The starting design is a nanobody (VHH) modelled against the NIF system FeS cluster assembly NifU N-terminal domain-containing protein.

Target sequence: MTEKSGQSDPLYRELILDHYKNPRNFGTLKDAASEAEDSNPLCGDEIKIGIKVKDSKIADVKYVCSGCAISTAGASLLSEYAKGKRLDDVRRLDRKFILKMLGINPGPARIKCALLPLKALKLAIYSYLGLKFKGTLGNP

Starting binder sequence: QLQLVESGGGLVQAGGSLRLSCTASGSTQIMGWFRQGPGKEREFVAVIYLLIDRTYYVDSVKGRFTISRDNAKNTLYLQMNSLKSEDTAVYYCAATPQSDVTKTYWGKGTRVTVSS

In silico complex, binder last:
């Protein structure tokens, strides 16, 4: 049986709806090692994401966000994926990974909504690495 | 081109069990089951998202149906317990290949008939 032309992907639609309605790891992370905020003025999405780090891995991640189904489901899925992963592996994730994770091929207006959670997570990781670098070198 | 082959359908009495299988010809990222009852549109039943090893179900089958996968055999299963007459449908396996996550491929379907 061949999927009809022009229909959305039914498997990813159900996944996105579930994570939009029931976002995982939602909330404020107490005593986060690093936090970052980002927004997308084109679609009005906002996110704040916090991480905890142990042994160069993401030990915990939480976020609060307001926005469309794509950015919310993206944050939820990304938070589940990132837990337990090495910081270096997560910071190398790119646009291709996020679009694959969501099973979407958005136009220019929607692409920034899809990327917002990844941008925020990367900012938190880079901020953490900056703090670690500063402390490790003792004010070089 | 991803090919999906279902098996395991048949006639079963209400309260009985069946196990459906679906073997995929290649690597997949998301696999699931849909069903189409007489005179109804195709509806979502269950999905497994392999990237994070998570499963999701339509409410009407929660607690009765279990989706699972054998990664070594590229085979998806649907264990259906406590079957009801309203579960009578053609069950379709669906999947997206890892190479192109924007396309859903479908099996030919396997018929499940639940008699009272």

All structures and binding effects here are computed, not measured. Residues are numbered sequentially along each chain, without an antibody scheme.

Binder I30, F34, A94, T96, T104 and W106 gather around the target's helical P10, L11 and Y12. Binder Y49 reaches from target Y12 and L15 across to L77 and M101. Binder L51 and I52 rest against target Y81, and binder R54 forms a salt bridge with target E80.

## Step 1: position 96

Problem: Binder T96 lies against target Y12. What does T to I at position 96 do?

Solution: The variant ranks far lower than the start, with no reliable placement on the target. Isoleucine may be too long for this space.

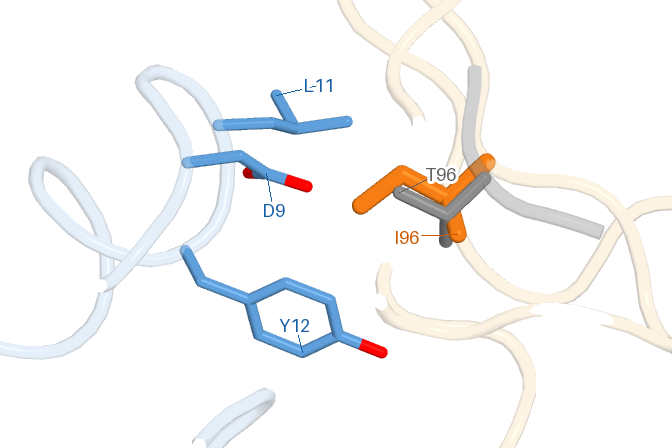
T to I at position 96 near target D9, L11 and Y12, with the old side chain gray, the new one orange and target residues blue. Here and below, any dashes link polar atoms that lie close in one sampled model; a bond that most other predictions lack is treated as absent in the text.

## Step 2: position 96

Problem: How does T to V at position 96, beside target Y12, compare?

Solution: It ranks higher and becomes the best design so far. Valine still touches Y12. It keeps threonine's size but trades the hydroxyl for a methyl, which probably suits the aromatic neighbour.

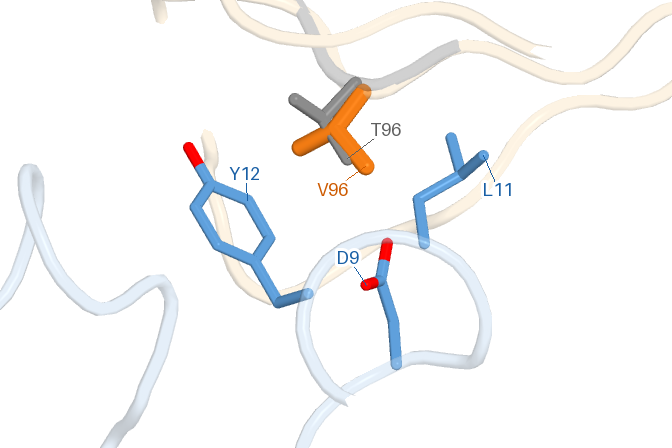
T to V at position 96, with target D9, L11 and Y12.

## Step 3: position 104

Problem: Binder T104 hydrogen-bonds to target D9. What follows from T to Q at position 104?

Solution: The design ranks higher, and the mutation is kept. Q104 lies along target D9, P10 and L11, hydrogen-bonding to D9 through its own backbone and to L11's backbone through its side chain. Binder K103 gains a backbone bond to D9, while binder Q29 loses its hydrogen bonds. Glutamine's longer polar reach likely helps.

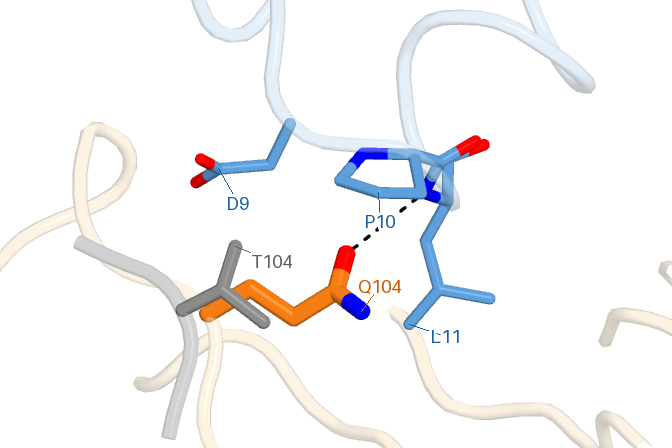
T to Q at position 104, with target D9, P10 and L11.

## Step 4: positions 32 and 103

Problem: Binder G32 grazes target L11, and binder K103's backbone bonds to target D9. What about G to I at position 32 with K to V at position 103?

Solution: The pair ranks far lower, and its placement is uncertain. Bulk at 32 could crowd L11, though either mutation may be responsible.

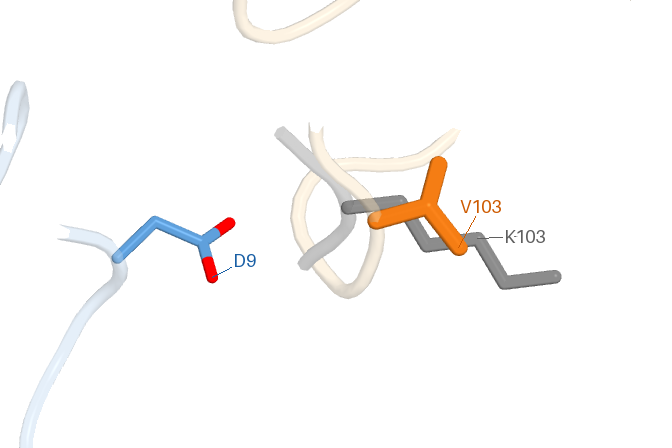
K to V at position 103 near target D9, overlaid on the earlier design's pose.

## Step 5: position 30

Problem: Binder I30 touches target L11, Y12 and L15. How does I to V at position 30 fare?

Solution: It ranks far lower. Valine keeps L11 and Y12 but falls short of L15. That lost hydrophobic contact apparently outweighs a regained bond from binder Q29 to target K100's backbone.

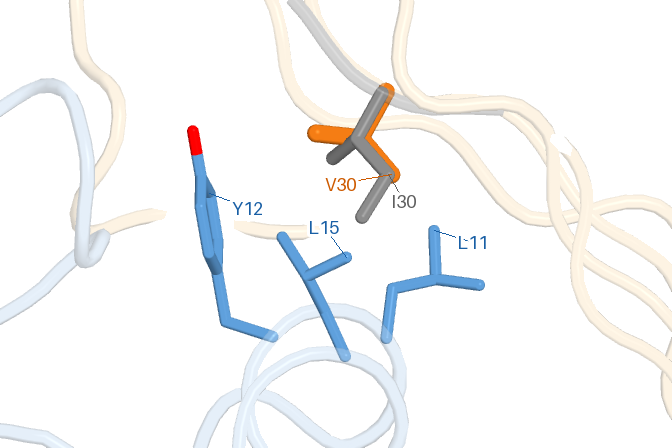
I to V at position 30, with target L11, Y12 and L15.

## Step 6: positions 32 and 52

Problem: Binder G32 skims target L11, while binder I52 meets target E80 and Y81. What comes of G to E at position 32 plus I to S at position 52?

Solution: The result ranks far lower, without a dependable pose. Glutamate may bury a charge beside L11, and serine may give up useful packing.

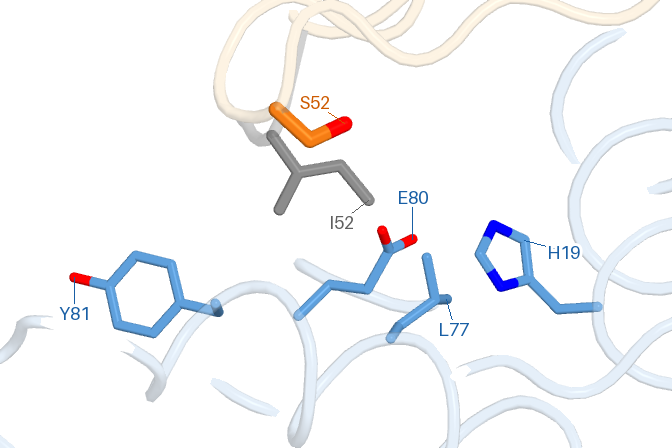
I to S at position 52 near target L77, E80 and Y81, overlaid on the earlier pose.

## Step 7: positions 30 and 101

Problem: Binder I30 contacts target L11, Y12 and L15, and binder V101 contacts target K100 and G103. What happens with I to W at position 30 and V to Y at position 101?

Solution: Together they rank far lower, and no clear arrangement emerges. Tryptophan plausibly overfills its site, but its effect is not isolated.

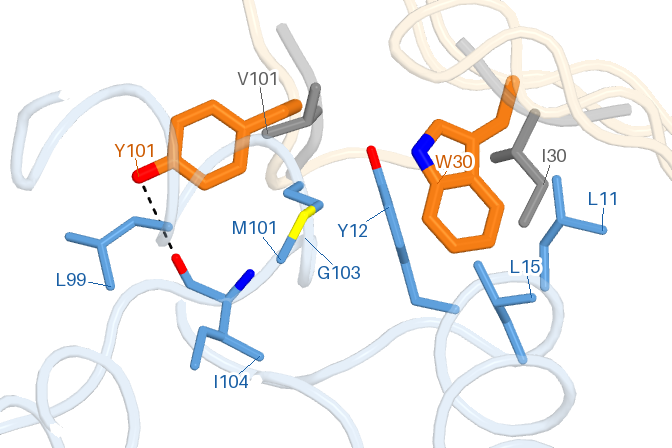
I to W at position 30 and V to Y at position 101, with target L11, Y12, L15, L99 and G103.

## Step 8: positions 49 and 56

Problem: Binder Y49 touches target Y12, L15 and L77 and bonds to target M101's backbone; binder Y56 touches target D18. How do Y to L at position 49 and Y to R at position 56 perform?

Solution: They rank far lower. L49 keeps only Y12 and L15, while R56 adds a salt bridge to target E14. The binder shifts, parting its L51 from target Y81 and its I52 from target E80. The bridge seemingly cannot offset these losses.

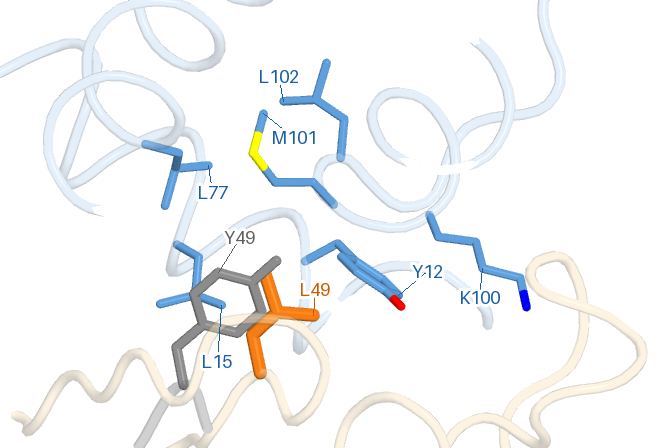
Y to L at position 49, with target Y12, L15, L77 and M101.

## Step 9: positions 29 and 104

Problem: Binder Q29 rests on target K100, and binder Q104 bonds to target D9 and L11. What do Q to D at position 29 and Q to F at position 104 bring?

Solution: This variant ranks far lower and cannot be placed confidently. Phenylalanine lacks glutamine's hydrogen-bonding amide, one possible cause.

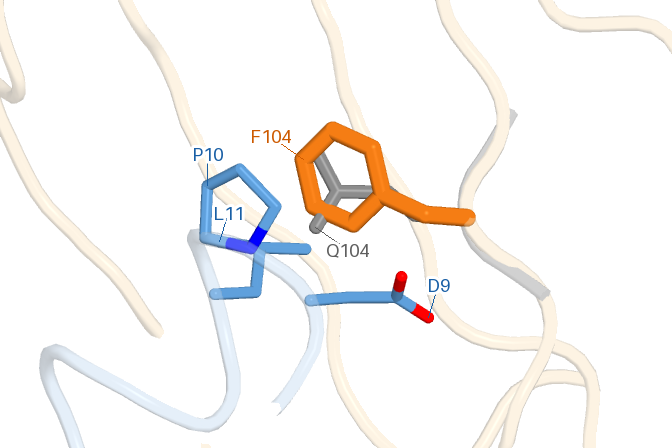
Q to F at position 104 near target D9, P10 and L11, overlaid on the earlier pose.

## Step 10: positions 30 and 54

Problem: Binder I30 meets target L11, Y12 and L15, and binder R54 pairs with target E80. What about I to V at position 30 with R to K at position 54?

Solution: The combination ranks far lower. Lysine preserves the salt bridge, but valine again misses L15, and binder I52 loses E80. Step 5 suggests valine alone could explain the drop.

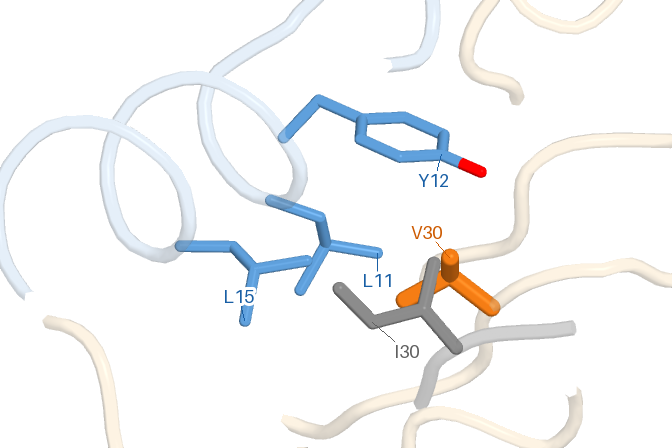
I to V at position 30, beside target L11, Y12 and L15.

## Step 11: positions 94 and 104

Problem: Binder A94 and Q104 both touch target L11. Where do A to V at position 94 and Q to I at position 104 leave the design?

Solution: It ranks far lower, with its pose unresolved. Crowding at L11, loss of the amide, or both could be responsible.

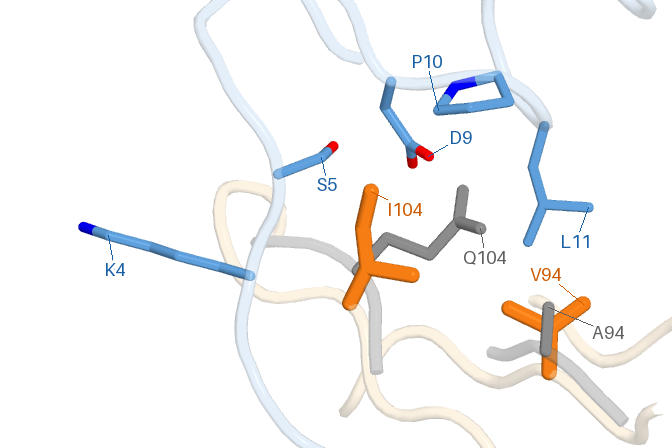
A to V at position 94 and Q to I at position 104, with target D9, P10 and L11.

## Step 12: position 104

Problem: Binder Q104 runs along target D9, P10 and L11. What does Q to L at position 104 do alone?

Solution: Leucine ranks far lower and yields no trustworthy placement. Since threonine and glutamine both support a pose, this site appears to need a polar side chain.

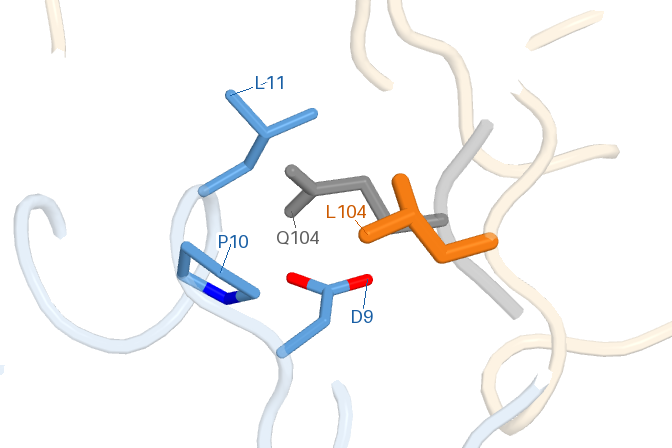
Q to L at position 104, with target D9, P10 and L11.

## Step 13: positions 56 and 101

Problem: Binder Y56 contacts target D18, and binder V101 contacts target K100 and G103. How do Y to N at position 56 and V to Y at position 101 fare?

Solution: The pair ranks higher, and both carry forward. N56 keeps D18, and Y101 adds target L99. Binder Q29 regains its hydrogen bonds and binder Q98 gains one to target K100, though binder K103 loses its bond. Tyrosine's broader surface may help, but neither mutation is tested alone.

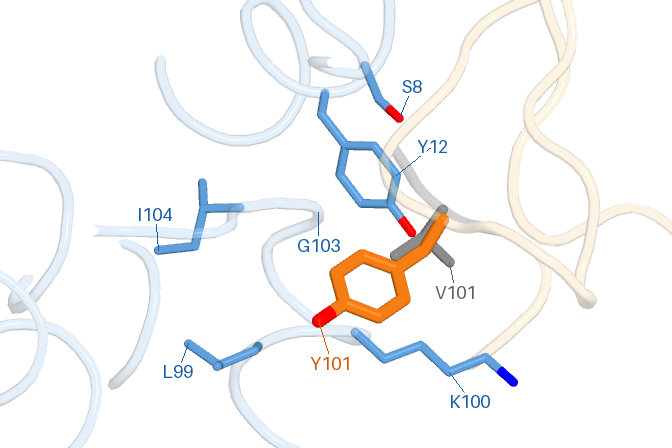
V to Y at position 101, with target L99, K100 and G103.

## Step 14: position 101

Problem: Binder Y101 covers target L99, K100 and G103. What is the effect of Y to R at position 101?

Solution: Arginine ranks far lower than the best design so far, leaving the pose in doubt. Its positive charge may be unwelcome beside target K100.

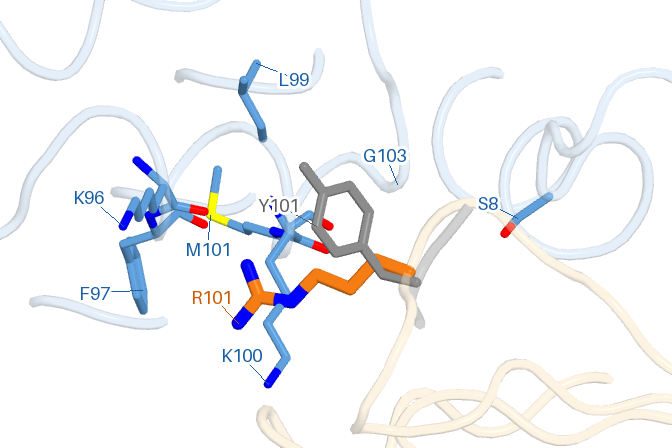
Y to R at position 101 near target L99, K100 and G103, overlaid on the earlier pose.

## Step 15: positions 30 and 104

Problem: Binder I30 sits against target L11, Y12 and L15, and binder Q104 bonds to L11's backbone. What follows I to R at position 30 with Q to T at position 104?

Solution: The design ranks far lower and lacks a convincing pose. Earlier designs tolerate T104, so a charge in the hydrophobic site at 30 is the likelier cause.

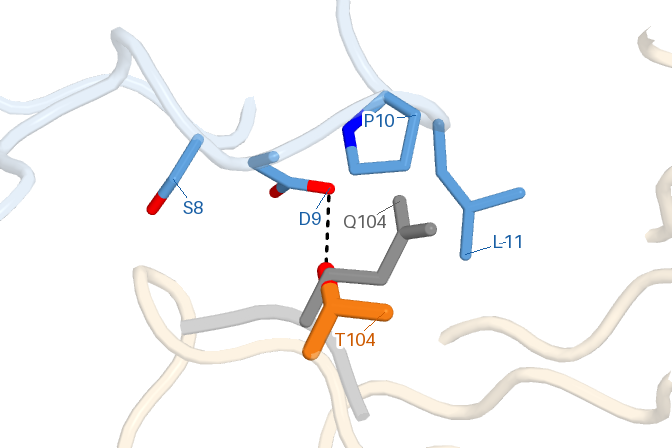
Q to T at position 104, with target D9, P10 and L11.

## Step 16: positions 54 and 56

Problem: Binder R54 forms a salt bridge with target E80, and binder N56 touches target D18. What about R to S at position 54 with N to Y at position 56?

Solution: This pair ranks higher and is kept. S54 hydrogen-bonds to target H19, and Y56 retains D18. Binder I52 gains target L77 and binder Y101 bonds to target I104's backbone, while binder W106 leaves target P10. A small resettling may repay the lost bridge, though the two mutations' shares are unknown.

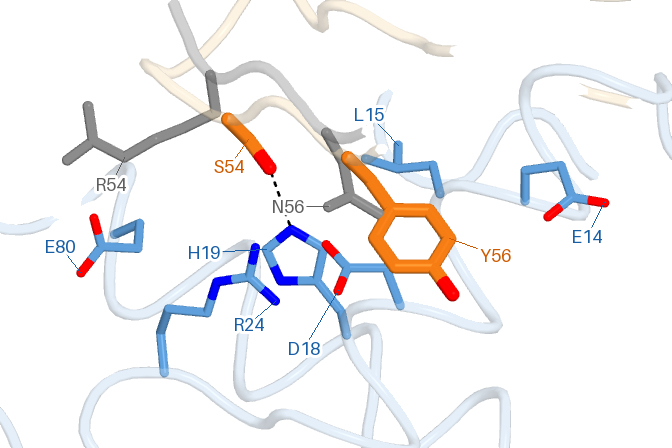
R to S at position 54 and N to Y at position 56, with target D18, H19 and E80.

## What the predictions favor

Step 16 gives the best design overall, ranking far higher than the start with a confidently predicted interface. It differs from the start at S54, V96, Y101 and Q104.

Final binder sequence: QLQLVESGGGLVQAGGSLRLSCTASGSTQIMGWFRQGPGKEREFVAVIYLLIDSTYYVDSVKGRFTISRDNAKNTLYLQMNSLKSEDTAVYYCAAVPQSDYTKQYWGKGTRVTVSS

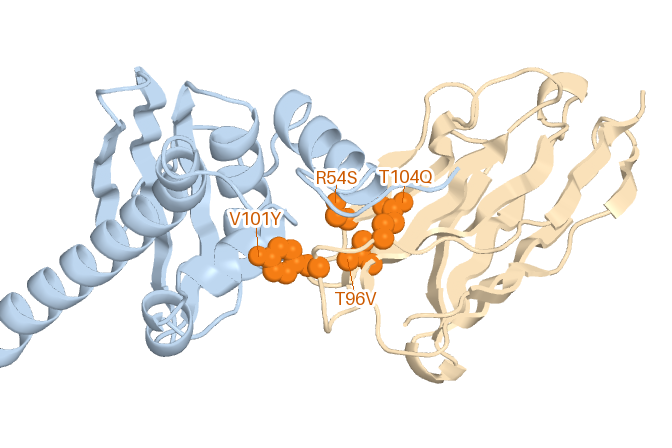
The final complex, with the target pale blue, the binder pale orange and side chains that differ from the start as orange spheres.

The predictions favor a closely fitted hydrophobic surface around target L11, Y12 and L15, with isoleucine at binder position 30 and valine at 96. Position 104 favors glutamine, which can hydrogen-bond to the target's backbone. On the less direct evidence of paired mutations, they favor tyrosines at 49 and 101, a hydrophobic residue at 52, and small residues at 32 and 94. Positions 54 and 56 appear more flexible, and the salt bridge to target E80 is dispensable.

The changes to avoid are shortening I30, lengthening V96, making 104 hydrophobic and placing arginine at 101. Extra bulk or charge at binder positions 30 and 32 is probably unfavorable too.